# Fitting an antibody Fv to a DUF910 family protein

The site on this DUF910 family protein from Bacillales posed a problem of mixed chemistry. Its helices and loops placed nonpolar side chains beside glutamates and lysines, so a binder had to cover greasy surface without burying charges unpaired. Every structure and binding verdict here came from computation rather than measurement.

Target sequence: MKINSIYDIRQLLLRYHSVIYTRDPNADIILMEEELAMLKEAGLLEAKDYYACKLVLQAEQRRLEQNDQG

Starting Fv: VH: QVQLVQSGAEVKKPGASVKVSCKASGYNIIDAPTNWVRQAPGQGLEWMGWIYLYFSQTNYAQKVQGRVTMTADTSTSTAYMDLRSLRSDDTAVYYCARRDPRSEVNAFDVWGQGTTVTVSS VL: DIVMTQTPLSLSVTPGQPASISCKSSQSLVEDEGTTFLYWYLQKPGQPPQLLIYKASNRFSGVPDRFSGSGSGTDFTLKISRVEAEDVGIYYCMQLLKLPWTFGQGTKVEIK

Folding the sequences together gives this model.
């Protein structure tokens, strides 16, 4: 599974009918990670793919923090 | 208090079906997978599958794939395991167990009392 | 499937003596963030299994401190520092890293 972007994560979550959009990108990141963790713990998402998702979310979180500083 | 209470013992003939119920109290069965585990007489524990209503998913062990259906009724807080085409080697105690993904423990921490299913000619 | 192998399969212990049970997995149970998905259960006669140790080394609520878990990767140990009569039963290790969830064969502990 290729996980390179927020779009890829949204497509993954959509397979399980999970749509996360709160108008707050920081809240969206937190909720996405929670959903991904539940999928991993259920065995529906392999640990390596979960880790790849976390890296994408962390990069997006850093990007949003940099924008808030500006 | 979190509790799982199962239906009573069953005696079946080969080729029949059995449906075991598992009533949950003290938590919402949508939020945590219900796992099913069986134990043949004098044998170890064997995972059969789970139902995870939050994601509308089931997952079945390969050995029982095609013969088992796991369902739930949220209005009665009850999970069900239906095993069809019974064979004598399906004779076992059947357990339901919860795994709470929100818990630090994240284990099968609550088990039902077990349901004995005997399959004999 | 991750195969879980326990040794010994049976153990007869004098009360007050230590006991040690080994569990080996066919693949590592440590995920990328360092969490180990290895669990220990005790099944007393006529009862469902009860959780003793979670994530390799953490005692579950209400479990006496004479029980300890250790190990990492593929090699795990449950120790009982002083076996008591109430510790009689079958001990299982279990992995919750990758489906299907799998148990060891069990180790029967009894008092001689």
């Amino acid at each position: 599974m290729k996980i390179n972007s927020i779009y890829d994560i949204r497509q993954l979550l959509l397979r399980y009918h999970s749509v996360i959009y709160t108008r707050d990108p920081n809240a969206d990141i937190i909720l996405m990670e929670e959903e991904l963790a539940m999928l991993k713990e259920a065995g529906l998402l392999e640990a390596k793919d979960y880790y790849a998702c976390k890296l994408v979310l962390q990069a997006e979180q850093r990007r949003l923090e940099q924008n808030d500083q500006g | 208090q979190v509790q799982l209470v199962q239906s009573g013992a069953e005696v079946k003939k080969p080729g029949a079906s059995v449906k075991v119920s598992c009533k949950a109290s003290g938590y919402n069965i949508i939020d945590a997978p219900t796992n099913w585990v069986r134990q043949a007489p004098g044998q170890g524990l064997e995972w059969m599958g789970w139902i995870y209503l939050y994601f509308s998913q089931t997952n079945y062990a390969q050995k029982v794939q095609g013969r088992v259906t796991m369902t739930a009724d949220t209005s009665t807080s009850t999970a069900y395991m239906d095993l069809r085409s019974l064979r004598s080697d399906d004779t076992a105690v059947y357990y339901c167990a919860r795994r709470d993904p929100r818990s630090e423990v994240n284990a099968f921490d609550v088990w039902g009392q077990g349901t004995t299913v005997t399959v004999s000619s | 499937d991750i195969v879980m192998t326990q040794t010994p399969l049976s153990l007869s212990v004098t009360p007050g003596q230590p006991a040690s049970i080994s569990c080996k997995s066919s693949q590592s149970l440590v995920e990328d963030e360092g969490t180990t998905f290895l669990y220990w259960y005790l099944q007393k006669p006529g009862q469902p299994p009860q959780l003793l140790i979670y994530k390799a080394s953490n005692r579950f609520s209400g479990v006496p401190d004479r029980f300890s878990g250790s190990g990492s990767g593929t090699d795990f140990t449950l120790k009982i520092s002083r076996v008591e009569a109430e510790d009689v039963g079958i001990y299982y290790c279990m992995q919750l890293l990758k489906l299907p969830w799998t148990f060891g064969q069990g180790t029967k502990v009894e008092i001689k």

Numbering ran sequentially along each chain, not by an antibody scheme. Binder residues are marked VH or VL, and unmarked residues are the target's. Each trial altered the best design so far, called the incumbent.

## 1. VH Gln57Leu

VH Gln57, in CDR-H2, lay against target Tyr16 and Leu44. Its swap to leucine was worth a look because predicted binding hardly moved, and the incumbent stayed.

Leucine kept only Tyr16. VH Phe55 gained Glu35, VH Pro101 traded Met38 for Glu41 and Ala42, and VH Trp50 lost its hydrogen bond and packing with Ala42. These changes may have cancelled out.

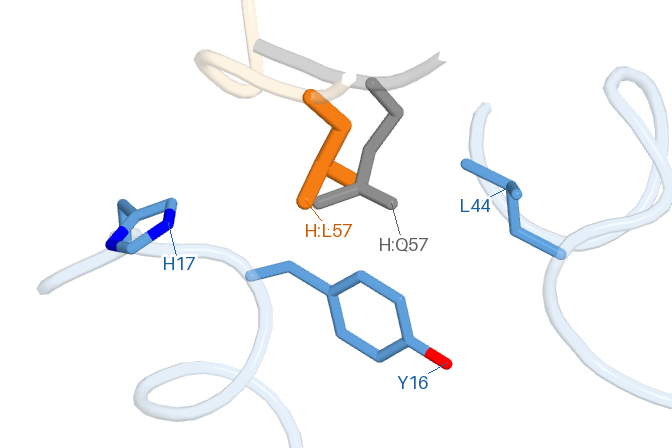
VH Gln57Leu near Tyr16, His17 and Leu44, with the old side chain gray, the new one orange and target residues blue. Only one of the repeated predictions is pictured each time, with dashes for its possible hydrogen bonds; the discussion ignores those that don't recur across predictions.

## 2. VL Asp32Glu

VL Asp32, in CDR-L1, only grazed Ala47, Lys48 and Tyr51. The prediction marked glutamate as probably a neutral change, and it was not kept.

The longer acid settled against Tyr51, apparently too small a gain to matter.

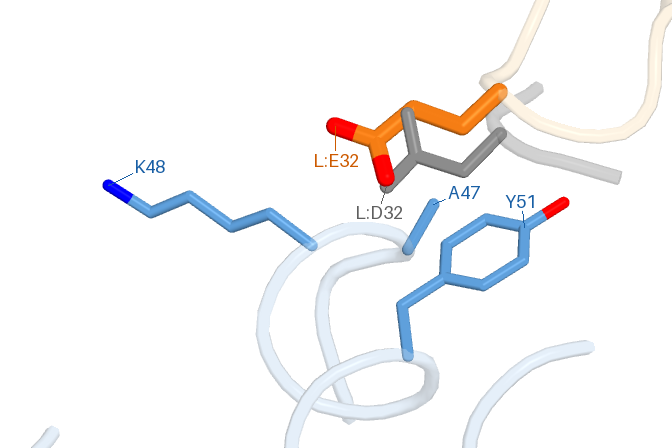
VL Asp32Glu beside target Ala47, Lys48 and Tyr51.

## 3. VL Asp32Asn

The same loosely engaged aspartate became its uncharged amide. Compared with the incumbent, this swap was predicted to preserve affinity, and aspartate remained.

Asparagine also rested on Tyr51. The negative charge seemed neither an asset nor a burden.

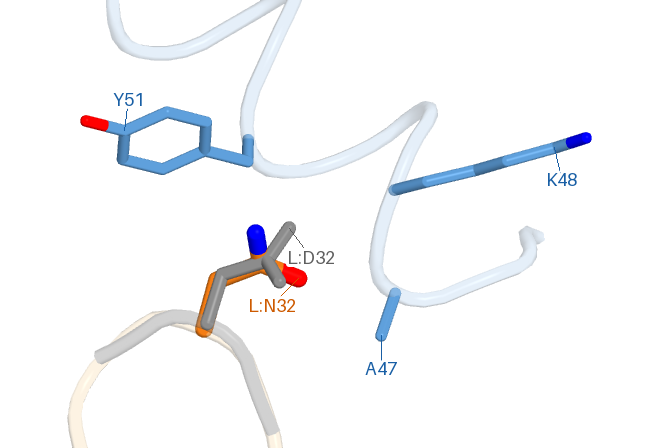
VL Asp32Asn with target Ala47, Lys48 and Tyr51.

## 4. VL Asp32Ser

Serine shortened the side chain that had skimmed Ala47, Lys48 and Tyr51. Against the incumbent, it was predicted to leave binding about the same, and it was set aside.

Serine just brushed Tyr51. Modestly sized polar residues appeared interchangeable here.

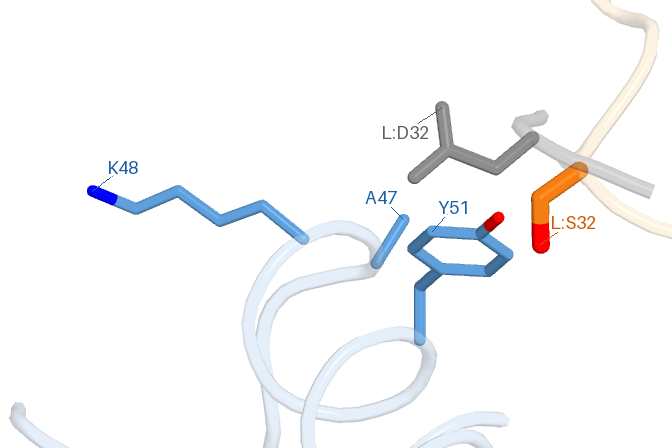
VL Asp32Ser near target Ala47, Lys48 and Tyr51.

## 5. VH Ile30Thr

VH Ile30, in CDR-H1, had no lasting contact with the target. The swap to threonine made little difference to predicted binding and was not retained.

Threonine was equally disengaged, which probably explained the tolerance.

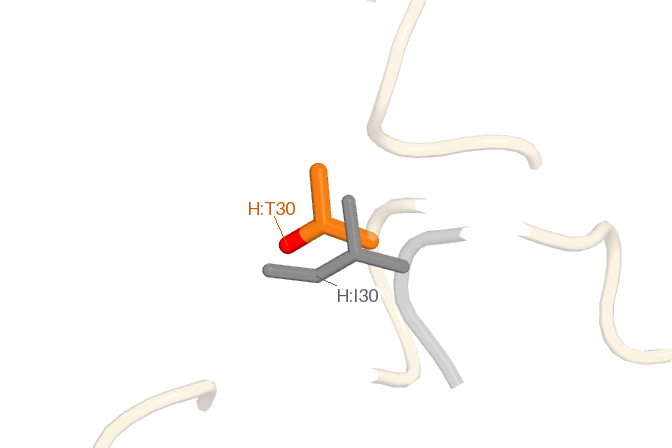
VH Ile30Thr, with no target residue close enough to draw.

## 6. VL Phe37Tyr

VL Phe37, in CDR-L1, made glancing contact with Lys40, and tyrosine added a hydroxyl to its ring. The computed verdict was a far better binder, which became the incumbent.

Tyrosine hydrogen-bonded to Lys40 and Glu41 and packed against the latter, as VH Pro101 now did too. The hydroxyl probably supplied a partner for two charged groups that phenylalanine could not hydrogen-bond.

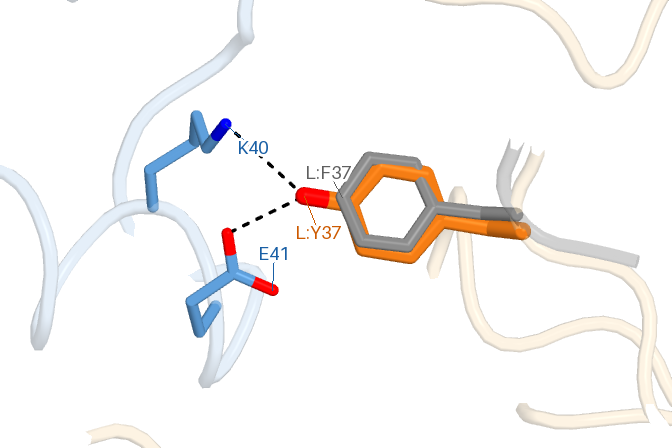
VL Phe37Tyr beside target Lys40 and Glu41.

## 7. VH Ser56Arg, VH Arg99Gly and VL Asp32Leu

In the incumbent, VH Ser56 in CDR-H2 grazed His17, and VL Asp32 now leaned on Tyr51. VH Arg99 in CDR-H3 held Glu41 by a salt bridge and a hydrogen bond to its backbone. Together, the three swaps were predicted to enhance affinity, and all were carried forward.

VH Arg56 packed against His17, and VL Leu32 against Lys48 and Tyr51. VH Gly99 gave up the bonds to Glu41, and a salt bridge from VL Glu31 to Lys40 also disappeared. The added packing may have outweighed these losses, but no single swap could take the credit.

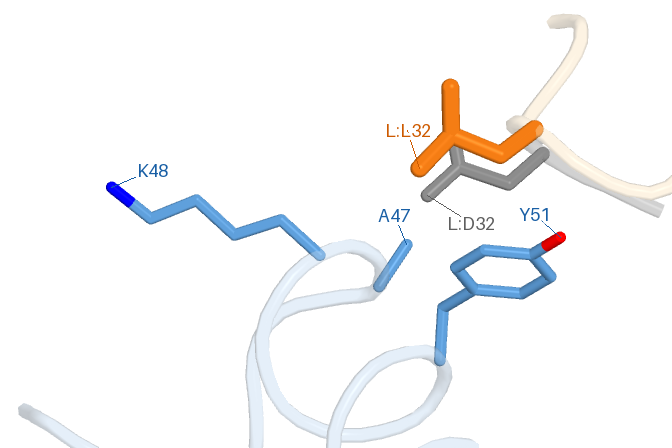
VL Asp32Leu with target Ala47, Lys48 and Tyr51.

## 8. VH Arg56Gly

Glycine removed the side chain that lay on His17. Against the incumbent, the swap was predicted to leave a far poorer binder, so arginine stayed.

Glycine made no stable contact. Lost packing was a likely cause, perhaps compounded by a more flexible CDR-H2.

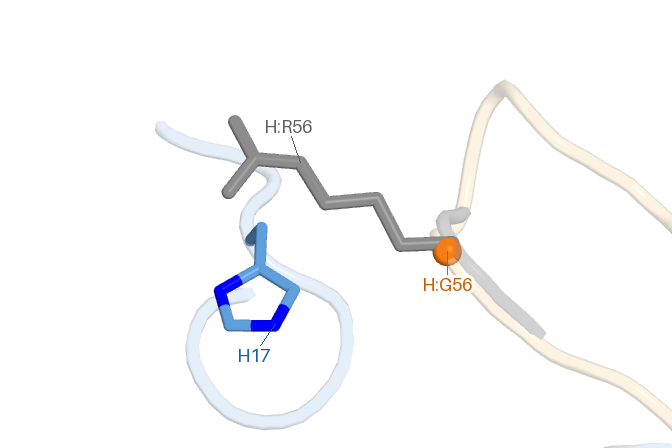
VH Arg56Gly beside target His17.

## 9. VH Pro101Asn

VH Pro101, in CDR-H3, sat against Met38 and Glu41. The swap to asparagine merited a look because it was predicted to impair binding, and it was dropped.

Asparagine kept Glu41 but lost Met38, while VL Glu31 regained its bridge to Lys40. Proline's nonpolar ring probably suited methionine better and may also have stiffened the loop.

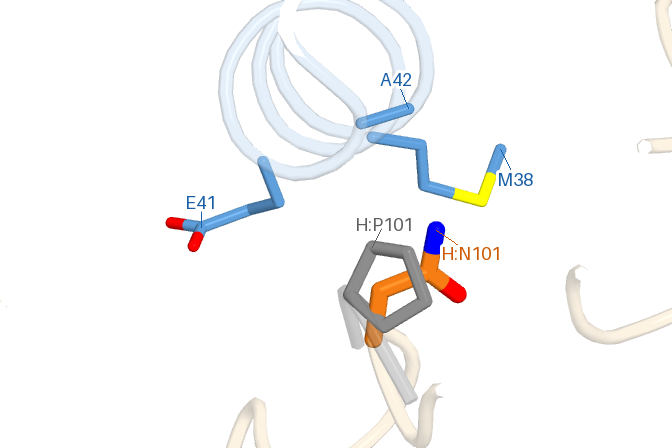
VH Pro101Asn near target Met38, Glu41 and Ala42.

## 10. VL Glu31Gly

VL Glu31, in CDR-L1, only skimmed Lys40 and Ala47 in the incumbent. The prediction marked the glycine variant as a far worse binder, and glutamate remained.

No reliable bound arrangement emerged. Such light contacts did not explain so large a loss, though glycine may have loosened the loop, and it ruled out the bridge to Lys40 seen in other variants.

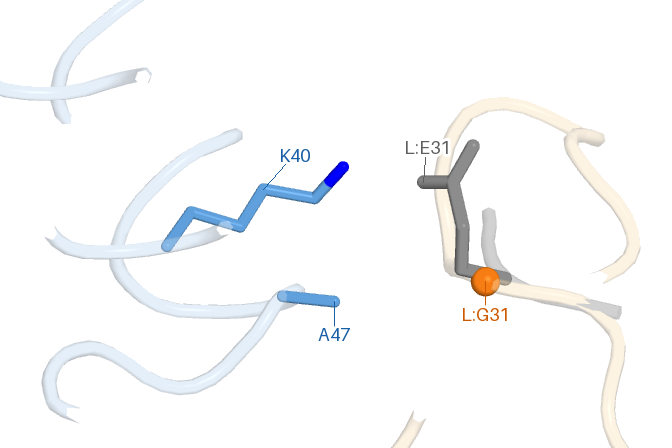
VL Glu31Gly laid onto the earlier design's pose, near target Lys40 and Ala47.

## 11. VH Arg56Gln

Glutamine replaced the arginine resting on His17. Compared with the incumbent, the swap was predicted to preserve affinity, and arginine was retained.

Glutamine still packed against His17. Read alongside the glycine variant, this suggested that reaching the histidine mattered more than positive charge.

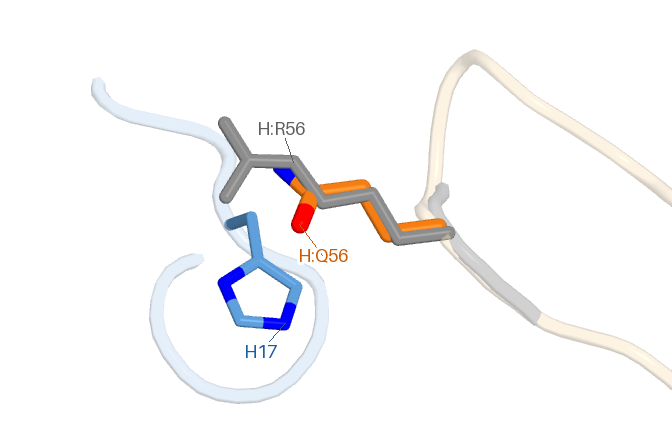
VH Arg56Gln beside target His17.

## 12. VH Phe55His

VH Phe55, in CDR-H2, nestled among Tyr16, Met38 and Leu39. Histidine was predicted to leave the Fv a far poorer binder than the incumbent and was rejected.

The complex could not be modelled with confidence, so the new contacts were unknown. A smaller, more polar ring was plausibly a poor match for this hydrophobic patch.

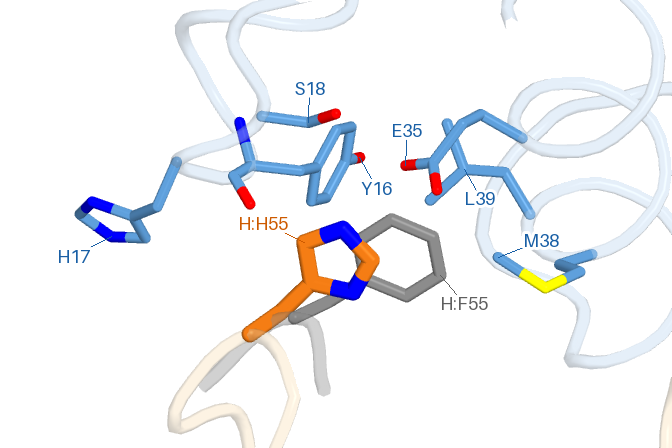
VH Phe55His laid onto the earlier design's pose, with target Tyr16, His17, Ser18, Glu35, Met38 and Leu39.

## 13. VL Trp101Met

VL Trp101, in CDR-L3, covered Ala42 and Gly43. Its swap to methionine deserved attention because predicted binding fell sharply, leaving the incumbent in place.

Methionine found no lasting contact, and the Fv shifted on the target. VH Trp50 lost its hydrogen bond and packing with Ala42, and VL Glu33 its packing with Lys54. A broad, rigid ring over these two small target residues may have set the binder's orientation.

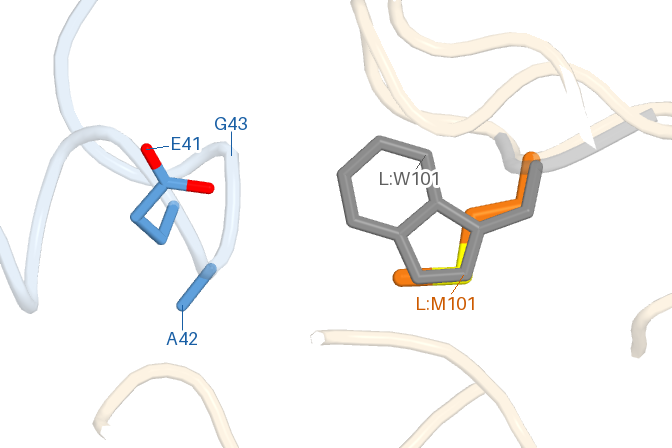
VL Trp101Met near target Glu41, Ala42 and Gly43.

## 14. VL Trp101Tyr

Tyrosine replaced the same tryptophan over Ala42 and Gly43. The computed verdict was a far worse binder, and tryptophan stayed.

Tyrosine hydrogen-bonded to the Ala42 backbone but lacked the old packing. VH Pro101 lost Glu41, while VL Glu31 bridged to Lys40. The new polar contacts apparently could not replace the indole's coverage.

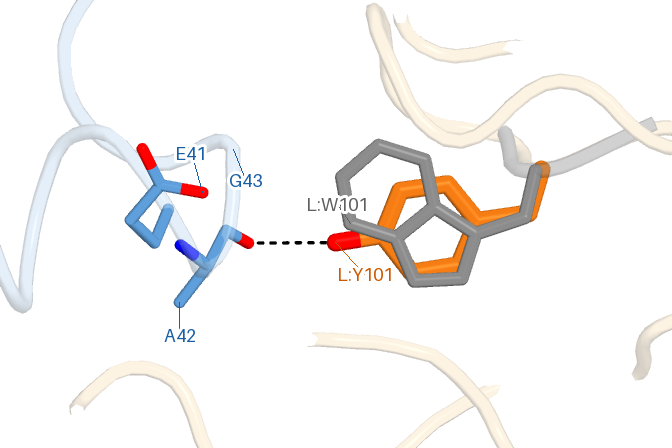
VL Trp101Tyr near target Glu41, Ala42 and Gly43.

## 15. VH Pro101Leu, VH Arg102Val and VL Trp101Phe

VH Pro101 touched Met38 and Glu41, its neighbour VH Arg102 touched Met38, and VL Trp101 covered Ala42 and Gly43. Compared with the incumbent, the combined swaps were predicted to reduce affinity greatly, and none was kept.

The variant had no trustworthy placement on the target. Earlier trials made the missing tryptophan a suspect, but the three effects could not be separated.

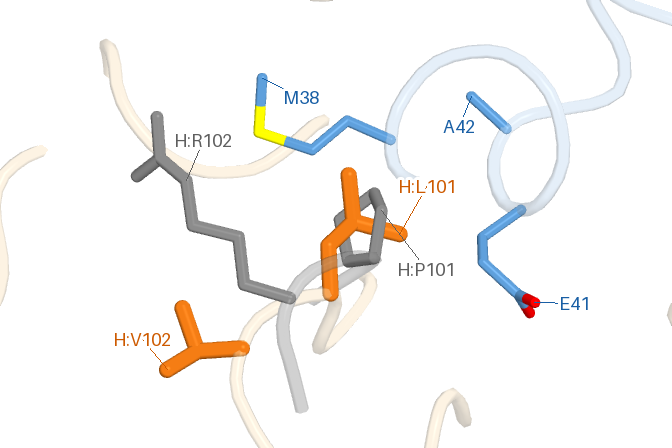
VH Pro101Leu and VH Arg102Val laid onto the earlier design's pose, near target Met38, Glu41 and Ala42.

## 16. VH Gln57Trp

Tryptophan replaced the glutamine lying on Tyr16 and Leu44. Against the incumbent, it was predicted to leave a far poorer binder and was discarded.

The bound geometry was too uncertain to assign contacts. Since leucine had been tolerated in the starting design, excess bulk seemed a likelier cause than loss of the amide.

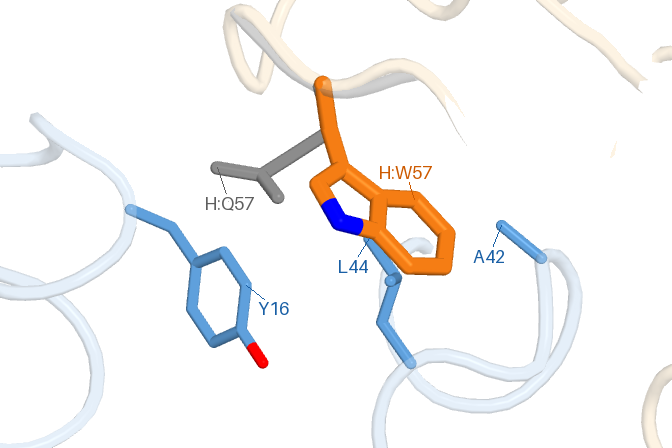
VH Gln57Trp laid onto the earlier design's pose, near target Tyr16, Ala42 and Leu44.

## 17. VH Pro33Leu

VH Pro33, in CDR-H1, made no sustained contact with the target. The swap to leucine was worth a look because it improved predicted binding, giving a new incumbent.

Leucine reached Ala42. VH Phe55 gained Glu35 and VL Glu31 bridged to Lys40, while packing lapsed between VH Pro101 and Glu41 and between VL Glu33 and Lys54. Fuller burial of the alanine probably helped, although removing proline may also have let the loop adjust.

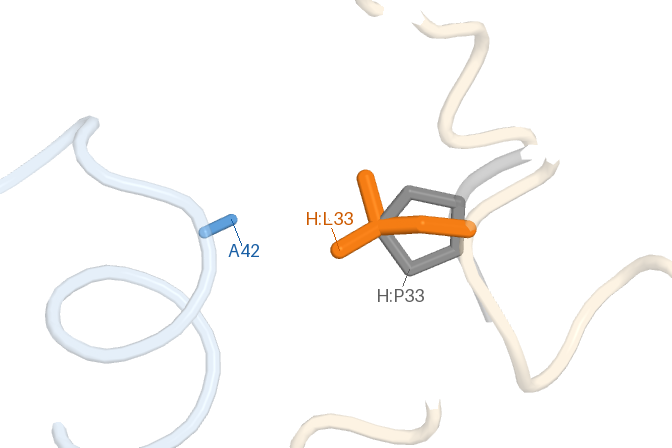
VH Pro33Leu beside target Ala42.

## What the target wanted

The best design overall came from trial 17 and carried VH Pro33Leu, VH Ser56Arg, VH Arg99Gly, VL Asp32Leu and VL Phe37Tyr. It was predicted to bind far better than the start, with a confidently modelled interface.

Final Fv: VH: QVQLVQSGAEVKKPGASVKVSCKASGYNIIDALTNWVRQAPGQGLEWMGWIYLYFRQTNYAQKVQGRVTMTADTSTSTAYMDLRSLRSDDTAVYYCARGDPRSEVNAFDVWGQGTTVTVSS VL: DIVMTQTPLSLSVTPGQPASISCKSSQSLVELEGTTYLYWYLQKPGQPPQLLIYKASNRFSGVPDRFSGSGSGTDFTLKISRVEAEDVGIYYCMQLLKLPWTFGQGTKVEIK

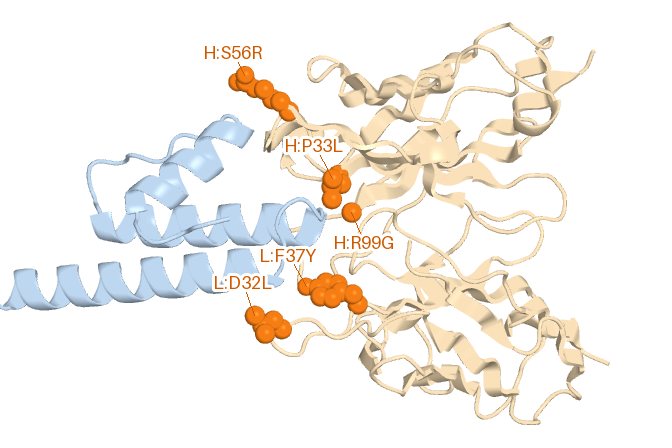
The final complex, with the target pale blue, the binder pale orange and side chains that differ from the start as orange spheres.

The predictions favored broad nonpolar cover over target Ala42, Gly43 and Leu44. VL Trp101 and VH Leu33 supplied it alongside the untested VH Trp50, VH Tyr52 and VL Leu99. Around Met38, they favored the nonpolar rings of VH Phe55 and VH Pro101, and at VH position 56, a side chain long enough to reach His17.

For the target's charges, they favored polar partners, most clearly the hydroxyl of VL Tyr37 at Lys40 and Glu41, with glutamate retained at VL position 31. VH Tyr54, VH Asn106 and VL Glu33 paired with Glu35, Glu41 and Lys54 respectively, though none was varied.

The predictions argued against glycine at VH position 56 or VL position 31, polar replacements for VH Phe55 or VH Pro101, a bulky ring at VH position 57, and smaller substitutes for VL Trp101.